# Antibody Fv replacements against a DUF2141 domain-containing protein from Sphingomonadales

Target sequence: MALAAPGDDGVTVTVAVSGLRNTKGLIRACLTTKPATFPECDKDPQSLRLSVPAQSGPALVFRHVAPGTYAVSLFHDENGNGRLDKTMGIPSEGYGFSRDAPVHFGPPKFDAAKVSIGSSDMTLAIKLRYIL

Starting Fv, numbered sequentially along each chain: VH: EVQLQESGPGLVQPSQSLSITCTVSGFSLSSSVIHWVRQSPGKGLEWLGVILPDGETLYNAAFISRLSISKDNSKSQVFFKMNSLQTNDTAIYFCVRNRGKDDEYDYWGQGTLVTVSA VL: DVLMTQTPLSLPVSLGDQASISCRSSQTLSYSNGSNDLEWYLQKPGQSPKLLIYKVSNRLSGVPDRFSGSGSGTDFTLKISRVEAADLGVYYCFQGGKPPFTFGGGTKLEIK

The predicted pose of the binder on its target:
């Protein structure tokens, strides 16, 4: 089946973030199709990545997203270092995934977070969770 | 000042249960992560499990059938219970407060020695 | 489970020598940006373990710069460039990447 070319026929995917504990730093989000690297977006050169100031109200707008099956990961990078910090194995910053896939002790599986993106613009609501 | 202090029975006979109380001060238990770690001459340091702020727990699979961790936030106490003790469970047991960020201390109690002996 | 194997088990040194302690994991500890959840602890006699190094190579505030950590994937090293009496004790590596979180078996740094 022919897929529409990216940019010409892609859709807008808005990630609406809730549950922010403060407005420090950035919200960083990743949109990927690759289960093997999820949620490690810097290992997927095809991933779509955005960062917005937490202060600016937390919506991340991905434009020209080709149809397909994706998972979204995001975290509240309070100190701006570009990564989800952990201490003694426990996340020290807020994080979330599409479908609000639970993450207590390790990353979720792609299948728990996957969503279908079709031919219409869509909004994905993701609630941040903070353990520490 | 952050402190954790373990209080346990000292001596336990085989097949009995172990109960240890970790009393904390200088921080809110309701927003903290507490690990349990033991140290024995034969096996060194072993991570046993963790309790999260909301009360959820994760146990080391080797201990999951006999280990229970709970807490009372209002009393600033974490409770460690392990059933069916054997002599190889002889160890110093520590409660450990997870550090909040990379460049901070984690806080360890001083440990409580539990000896399992007939 | 991720097994953490330390070598040597005992490391006798003279004061002023360089010491090198190895830690090998049974599975890779690498995360997306190349970082690894590998920590080093020192336990002195009669004390609880104390964190020295987090995320392979980052010294905790107050840890002297003669301590250095390195490595990636499955192979990690702690080096002490000039051993002092205060450095004696048992060193443990720890992985916090995959539950159950696990420690190495320990390396006792002691005087010849």
């Amino acid at each position: 089946m022919a897929l529409a070319a990216p940019g010409d026929d892609g859709v807008t995917v808005t990630v609406a973030v809730s549950g922010l504990r403060n407005t420090k730093g950035l919200i960083r989000a990743c949109l990927t199709t690759k289960p093997a690297t999820f949620p490690e977006c810097d290992k997927d050169p095809q991933s779509l990545r955005l960062s917005v100031p937490a202060q600016s109200g937390p919506a991340l707008v991905f434009r020209h997203v080709a149809p397909g099956t994706y998972a979204v990961s995001l975290f509240h990078d309070e100190n701006g270092n570009g990564r989800l910090d952990k201490t003694m194995g426990i996340p020290s910053e807020g994080y979330g995934f599409s479908r609000d896939a639970p993450v207590h002790f390790g990353p979720p599986k792609f299948d728990a977070a996957k969503v279908s993106i079709g031919s219409s613009d869509m909004t994905l609501a993701i609630k941040l969770r903070y353990i520490l | 000042e952050v402190q954790l202090q373990e209080s346990g029975p000292g001596l336990v006979q085989p097949s009995q249960s172990l109960s240890i109380t970790c009393t904390v001060s200088g921080f809110s238990l309701s927003s903290s992560v507490i690990h349990w770690v033991r140290q024995s001459p034969g096996k060194g340091l072993e991570w046993l499990g963790v309790i999260l702020p909301d009360g959820e727990t994760l146990y080391n699979a080797a201990f999951i059938s006999r280990l229970s961790i709970s807490k009372d936030n209002s009393k600033s106490q974490v409770f460690f219970k392990m059933n069916s003790l054997q002599t190889n469970d002889t160890a110093i047991y520590f409660c450990v407060r997870n550090r909040g960020k990379d460049d901070e201390y984690d806080y360890w109690g001083q440990g409580t020695l539990v000896t399992v002996s007939a | 489970d991720v097994l953490m194997t330390q070598t040597p088990l005992s490391l006798p040194v003279s004061l002023g020598d360089q010491a090198s302690i190895s830690c090998r994991s049974s599975q890779t500890l690498s995360y997306s940006n190349g970082s690894n959840d590998l920590e080093w602890y020192l336990q002195k006699p009669g004390q609880s373990p104390k964190l020295l190094i987090y995320k392979v190579s980052n010294r905790l505030s107050g840890v002297p710069d003669r301590f250095s950590g390195s490595g990636s994937g499955t192979d990690f090293t702690l080096k002490i460039s000039r051993v002092e009496a205060a450095d004696l004790g048992v060193y443990y590596c720890f992985q916090g990447g995959k539950p159950p979180f696990t420690f190495g078996g320990g390396t006792k740094l002691e005087i010849k």

All structures and binding changes described here were predicted by computation, and none was observed experimentally.

## The VL loops beside target residues 81–90

The first mutant, VL F101H in CDR-L3, left predicted affinity essentially unchanged. Histidine lay against target G89 as phenylalanine had, so either flat ring seemed to serve. The starting design remained the template.

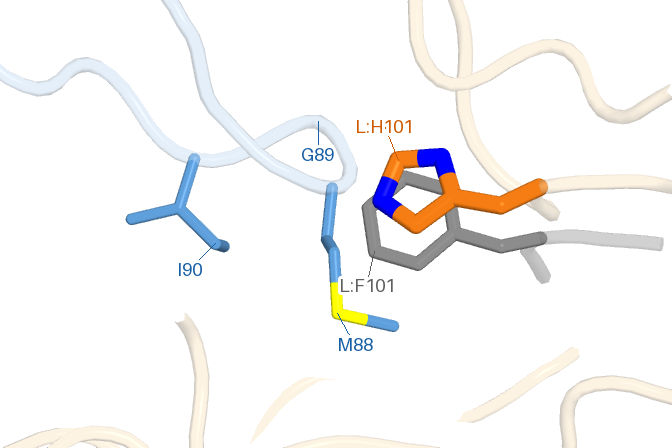
VL F101H near target M88, G89 and I90, with the old side chain in gray, the new one in orange and target residues in blue. These views use one predicted model apiece and draw its polar contacts as dashes; the discussion ignores those that don't recur across predictions.

VL G96D, in the same loop, was favored by the calculation and became the template. Glycine had only grazed target G89. Aspartate packed against target M88 and hydrogen-bonded to its backbone, while its own backbone bonded to that of G89. Securing this target loop through its main chain probably outweighed the loss of a salt bridge between VL K55 and target D85.

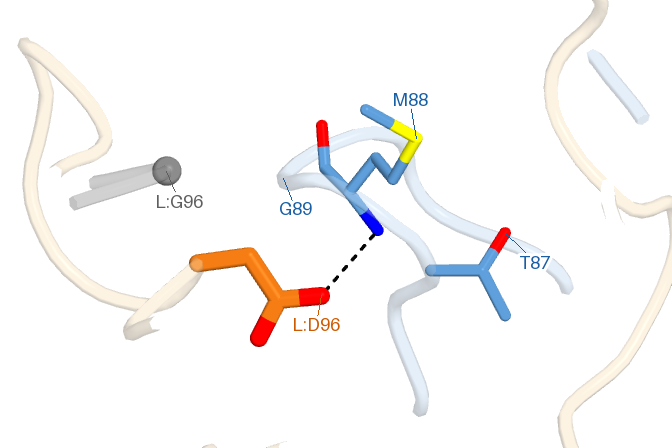
VL G96D with target T87, M88 and G89.

The calculation disfavored VL Y31S in CDR-L1. Tyrosine had rested on target R83, whereas serine made no lasting contact, and the hydrogen bond from VL S35 to R83 also disappeared. Serine was probably too short to replace a ring lying along the arginine.

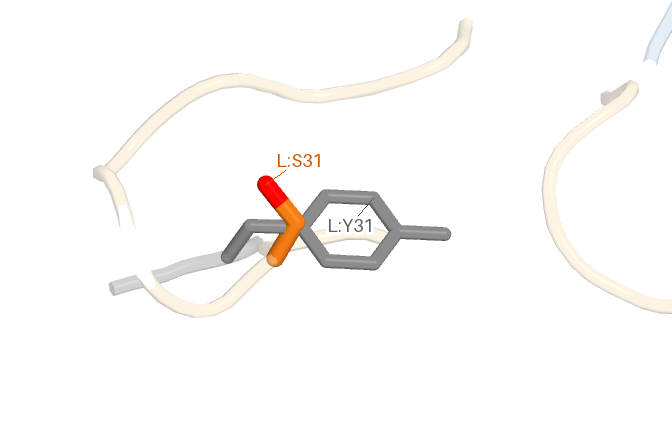
VL Y31S, with the old binder overlaid on the new pose and no target residue near enough to draw.

VL F101V was expected to enhance affinity and was carried forward. The contacts did not readily explain this, since valine only brushed target M88 and G89, where phenylalanine had packed. Elsewhere, VH H35 regained target I90 and the VL K55 salt bridge returned, while CDR-H2 lost packing on target F105 and I131. The smaller side chain may have let the loops settle differently.

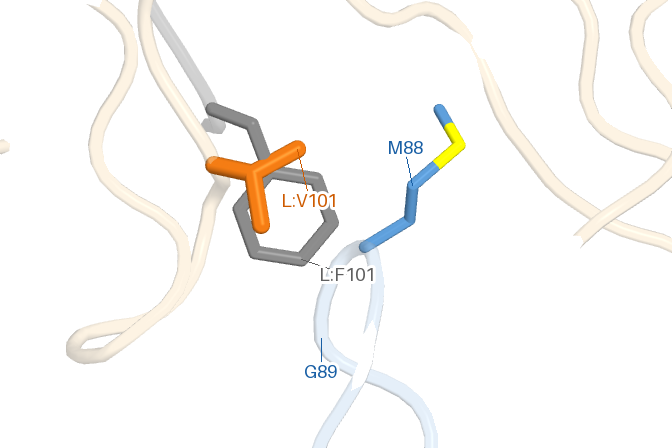
VL F101V with target M88 and G89.

Reduced affinity was predicted for VL N33K in CDR-L1. Asparagine had hydrogen-bonded to the backbone of target N81 and packed on R83, but lysine lay against G82 instead. VL S35 again lost its hydrogen bond to R83. A positive charge so near this arginine was probably unwelcome.

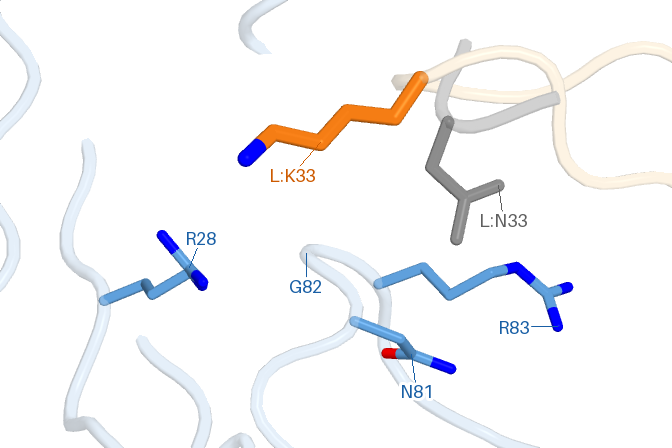
VL N33K with target R28, N81, G82 and R83.

VL Y31F made no appreciable difference to the calculation, and the template kept tyrosine. Both rings packed on target R83. Together with the serine mutant, this suggested that the ring mattered more than the hydroxyl at this stage.

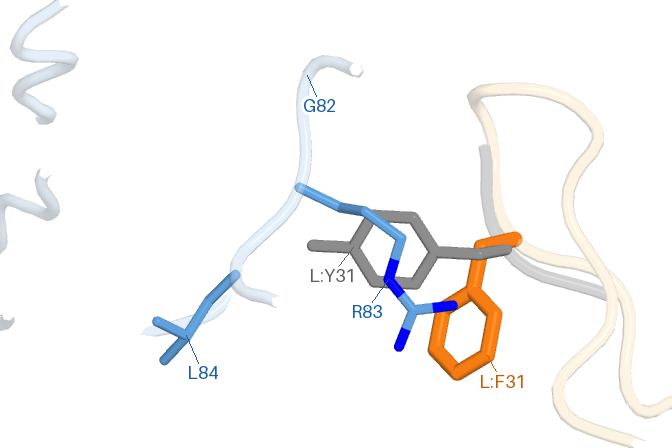
VL Y31F with target G82, R83 and L84.

## CDR-H2 beside target F105

VH L58R was neither favored nor disfavored by the calculation, and was not kept. Arginine packed against target F105 as leucine had, presumably using the nonpolar part of its side chain. Its charge found no partner.

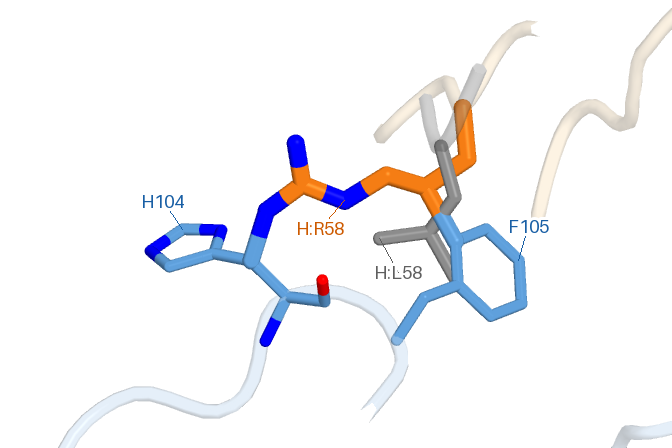
VH L58R with target H104 and F105.

## CDR-L3 and its neighboring loops

The mutant combining VL K98I, P99F and P100M was expected to enhance affinity and became the template. None of the old residues had held a stable contact in the preceding template. VL I98 now packed on target P39, E40, L84 and P91, and its backbone hydrogen-bonded to E40. VL F99 settled among target P91, Y95, F97, V103, P107 and I131, with a main-chain hydrogen bond to G89, while VL M100 rested on target P107.

Nearby, VL Y31 gained a hydrogen bond to target E40. Covering a largely hydrophobic patch probably drove the improvement, although this mutant alone could not divide the credit among its replacements.

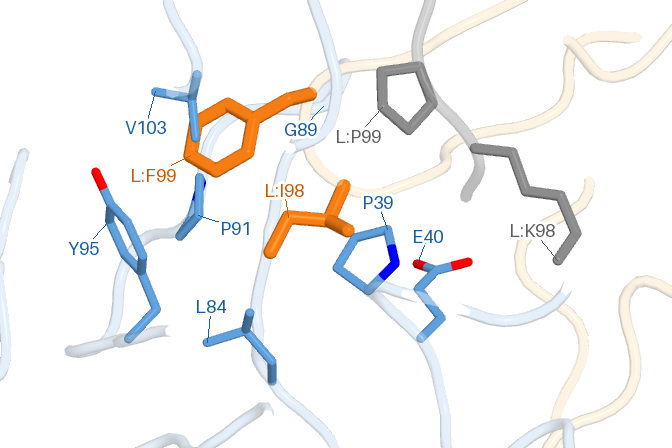
VL P99F and K98I with target P39, E40, L84, G89, P91, Y95 and V103, the old binder overlaid on the new pose.

VH D106A, VL S35F and VL D96T together were strongly disfavored by the calculation. VH position 106, in CDR-H3, made only marginal contact before and after. VL F35 gave up the serine's hydrogen bond to target R83 and packed on target P39, S73, F75, L84 and F97. VL T96 still touched target M88 but lost the aspartate's hydrogen bonds to K86, M88 and G89, and the pose shifted. The added packing apparently could not make up for the lost polar anchors, though no single replacement could be blamed.

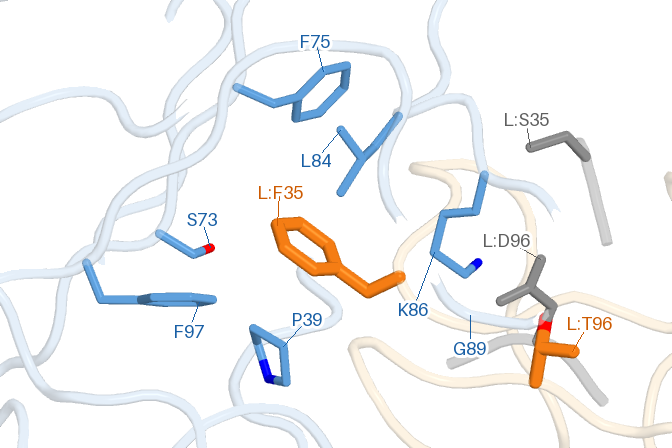
VL S35F and D96T with target P39, S73, F75, L84, K86, G89 and F97, the old binder overlaid on the new pose.

For VL Y31R, I98Q and F99W combined, the calculation predicted a large reduction in affinity. VL R31 lost the tyrosine's hydrogen bonds and packing, and placed a positive charge near target R83. VL Q98 only skimmed target E40 and G89. VL W99 kept target P91, V103 and P107, but lost Y95, F97, I131 and the backbone bond to G89. Repulsion, lost hydrophobic contact and an oversized ring could each have contributed.

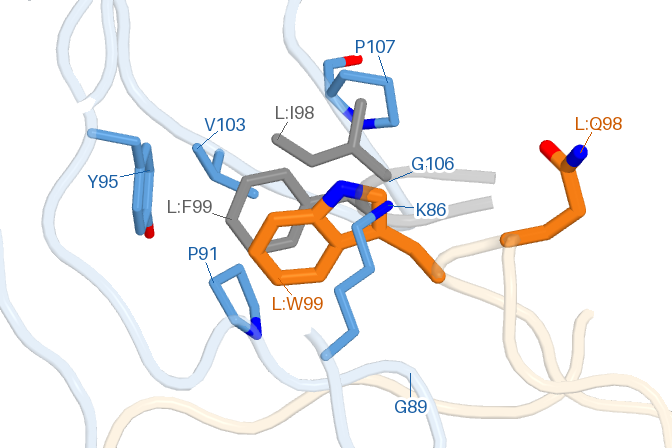
VL F99W and I98Q with target K86, G89, P91, Y95, V103, G106 and P107.

VH T57K with VL N33D was favored by the calculation, and both replacements entered the template. In CDR-H2, threonine had grazed target H104, and lysine grazed H104 and F105. VL D33 packed on target R83 as asparagine had. A negative charge beside that arginine would fit the earlier result with lysine, but no salt bridge from VL D33 appeared and neither replacement was tested alone.

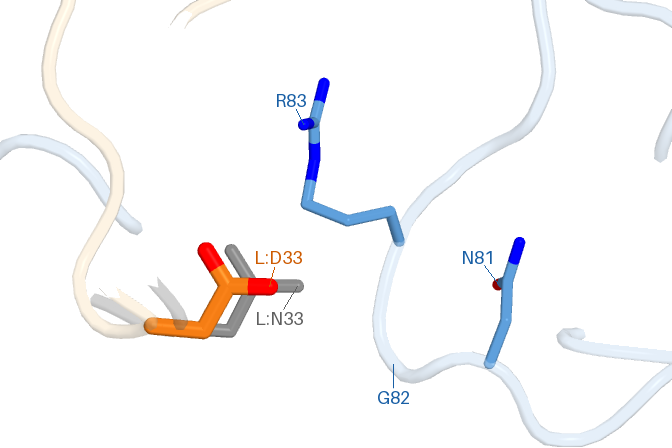
VL N33D with target N81, G82 and R83.

## Around target M88 and residues 103–107

VL F94M, at the base of CDR-L3, was expected to reduce affinity. Phenylalanine had packed against target M88, and methionine kept no consistent contact. A rigid ring probably supported the target's methionine better than a flexible chain could.

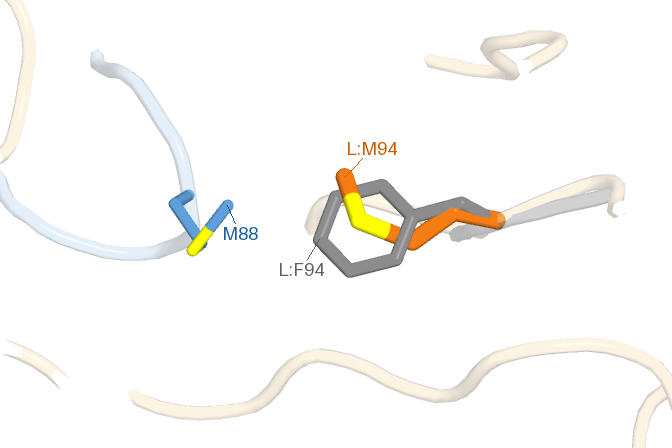
VL F94M with target M88.

The calculation disfavored VH L58Y. Tyrosine preserved the leucine's packing on target V103, extended it to H104 and hydrogen-bonded to R129. These contacts did not account for the result, and showed that touching more of the target need not improve a prediction.

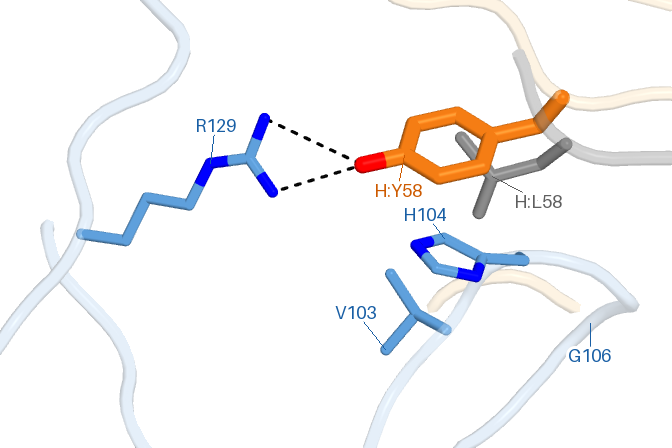
VH L58Y with target V103, H104, G106 and R129.

Restoring proline with VL M100P was expected to reduce affinity sharply. Methionine had only lightly touched target P107 in this template, and proline made no lasting contact. The pose shifted, and CDR-H2 lost its hydrogen bond to target H104 and its packing on V103. So small a direct contact suggested another cause: proline's constrained backbone may have distorted the loop carrying VL I98 and F99.

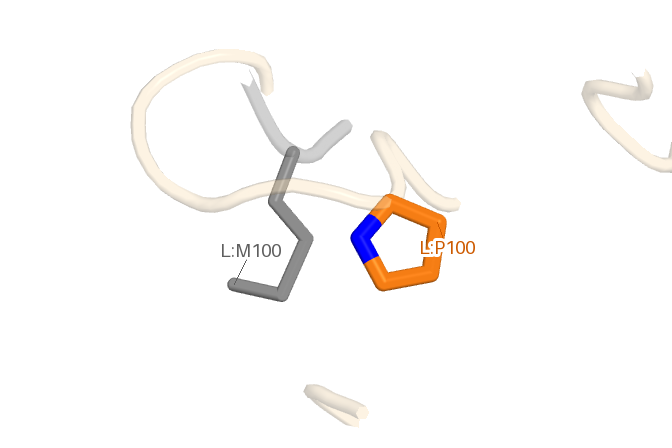
VL M100P, with the old binder overlaid on the new pose and no target residue near enough to draw.

VL V101T was disfavored by the calculation. Both residues packed on target M88, so the contacts offered no clear explanation. Threonine resembles valine in shape, and its hydroxyl may have been costly to bury beside methionine, although polar histidine had been tolerated in place of phenylalanine in the starting design.

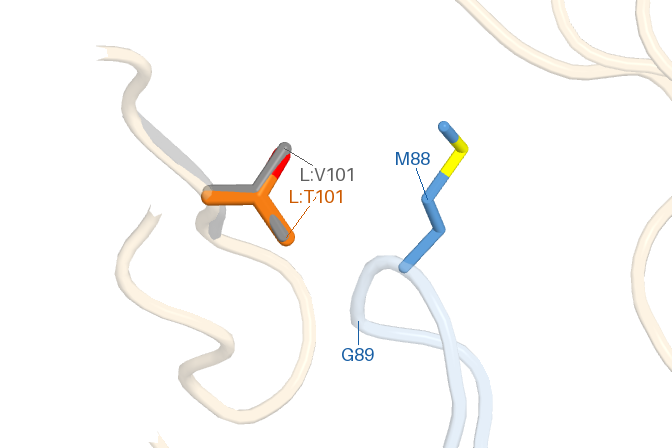
VL V101T with target M88 and G89.

## CDR-L3 positions 98 and 99

A large loss of affinity was predicted for the reversion VL F99P. Phenylalanine had sat among target P91, Y95, F97, V103, P107 and I131, whereas proline merely brushed F105 and G106. The main-chain bond to target G89 also vanished, and proline has no amide hydrogen to donate. CDR-L1 lost hydrogen bonds to target E40 and D42, suggesting that the phenylalanine helped seat the neighboring loop too.

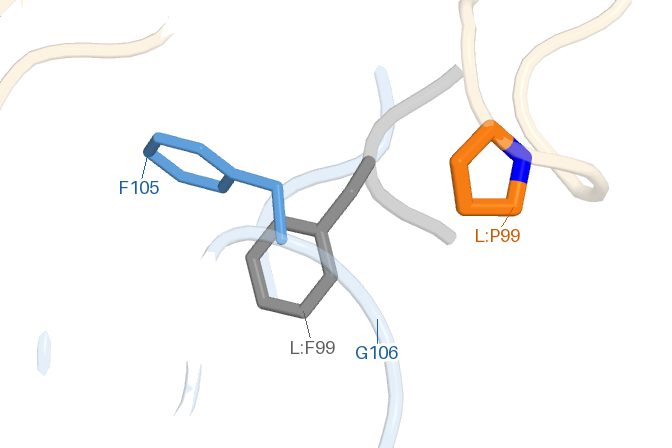
VL F99P with target F105 and G106, the old binder overlaid on the new pose.

VL I98T was strongly disfavored by the calculation. Isoleucine had packed on target E40, L84 and K86 and bonded to E40 through its backbone, but threonine only grazed G89. The smaller, more polar residue probably could not fill this space. As in both proline reversions, VH D54 and E56 formed salt bridges with target R129, without rescuing the prediction.

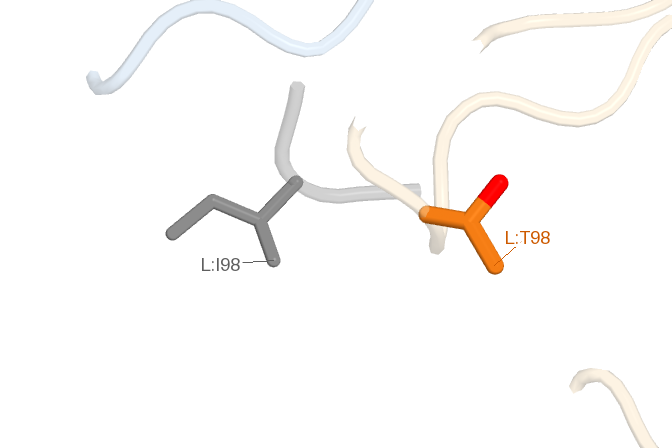
VL I98T, with the old binder overlaid on the new pose and no target residue near enough to draw.

## The resulting interface

The best design carried VH T57K and VL N33D, G96D, K98I, P99F, P100M and F101V. The calculation strongly favored it over the starting Fv, and its interface was predicted with confidence.

Final sequence: VH: EVQLQESGPGLVQPSQSLSITCTVSGFSLSSSVIHWVRQSPGKGLEWLGVILPDGEKLYNAAFISRLSISKDNSKSQVFFKMNSLQTNDTAIYFCVRNRGKDDEYDYWGQGTLVTVSA VL: DVLMTQTPLSLPVSLGDQASISCRSSQTLSYSDGSNDLEWYLQKPGQSPKLLIYKVSNRLSGVPDRFSGSGSGTDFTLKISRVEAADLGVYYCFQDGIFMVTFGGGTKLEIK

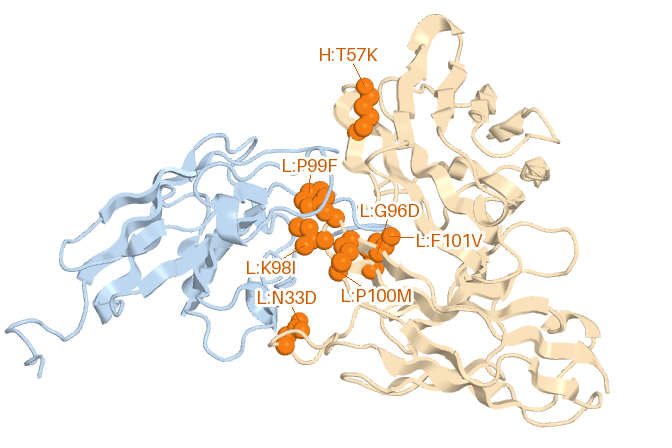
The whole final complex, with the target in pale blue, the binder in pale orange and side chains that differ from the start as orange spheres.

The predictions favored an interface built around CDR-L3. It called for phenylalanine at VL 99 in the hydrophobic patch around target P91, Y95 and F97, isoleucine at VL 98 against target L84, and methionine rather than proline at VL 100. Target M88 was best served by an aromatic ring at VL 94, a small nonpolar residue at VL 101, and aspartate at VL 96 bonding to the target backbone.

Around target E40 and R83, the predictions favored a ring at VL 31 and were compatible with serine at VL 35 and aspartate at VL 33. VH supplied further packing on target I90, V103, F105 and I131, but neither replacement of VH L58 helped.

The features to avoid, by these predictions, were added positive charge near target R83, proline at VL 99 or 100, threonine at VL 98 or 101, and extra bulk gained at the expense of existing hydrogen bonds.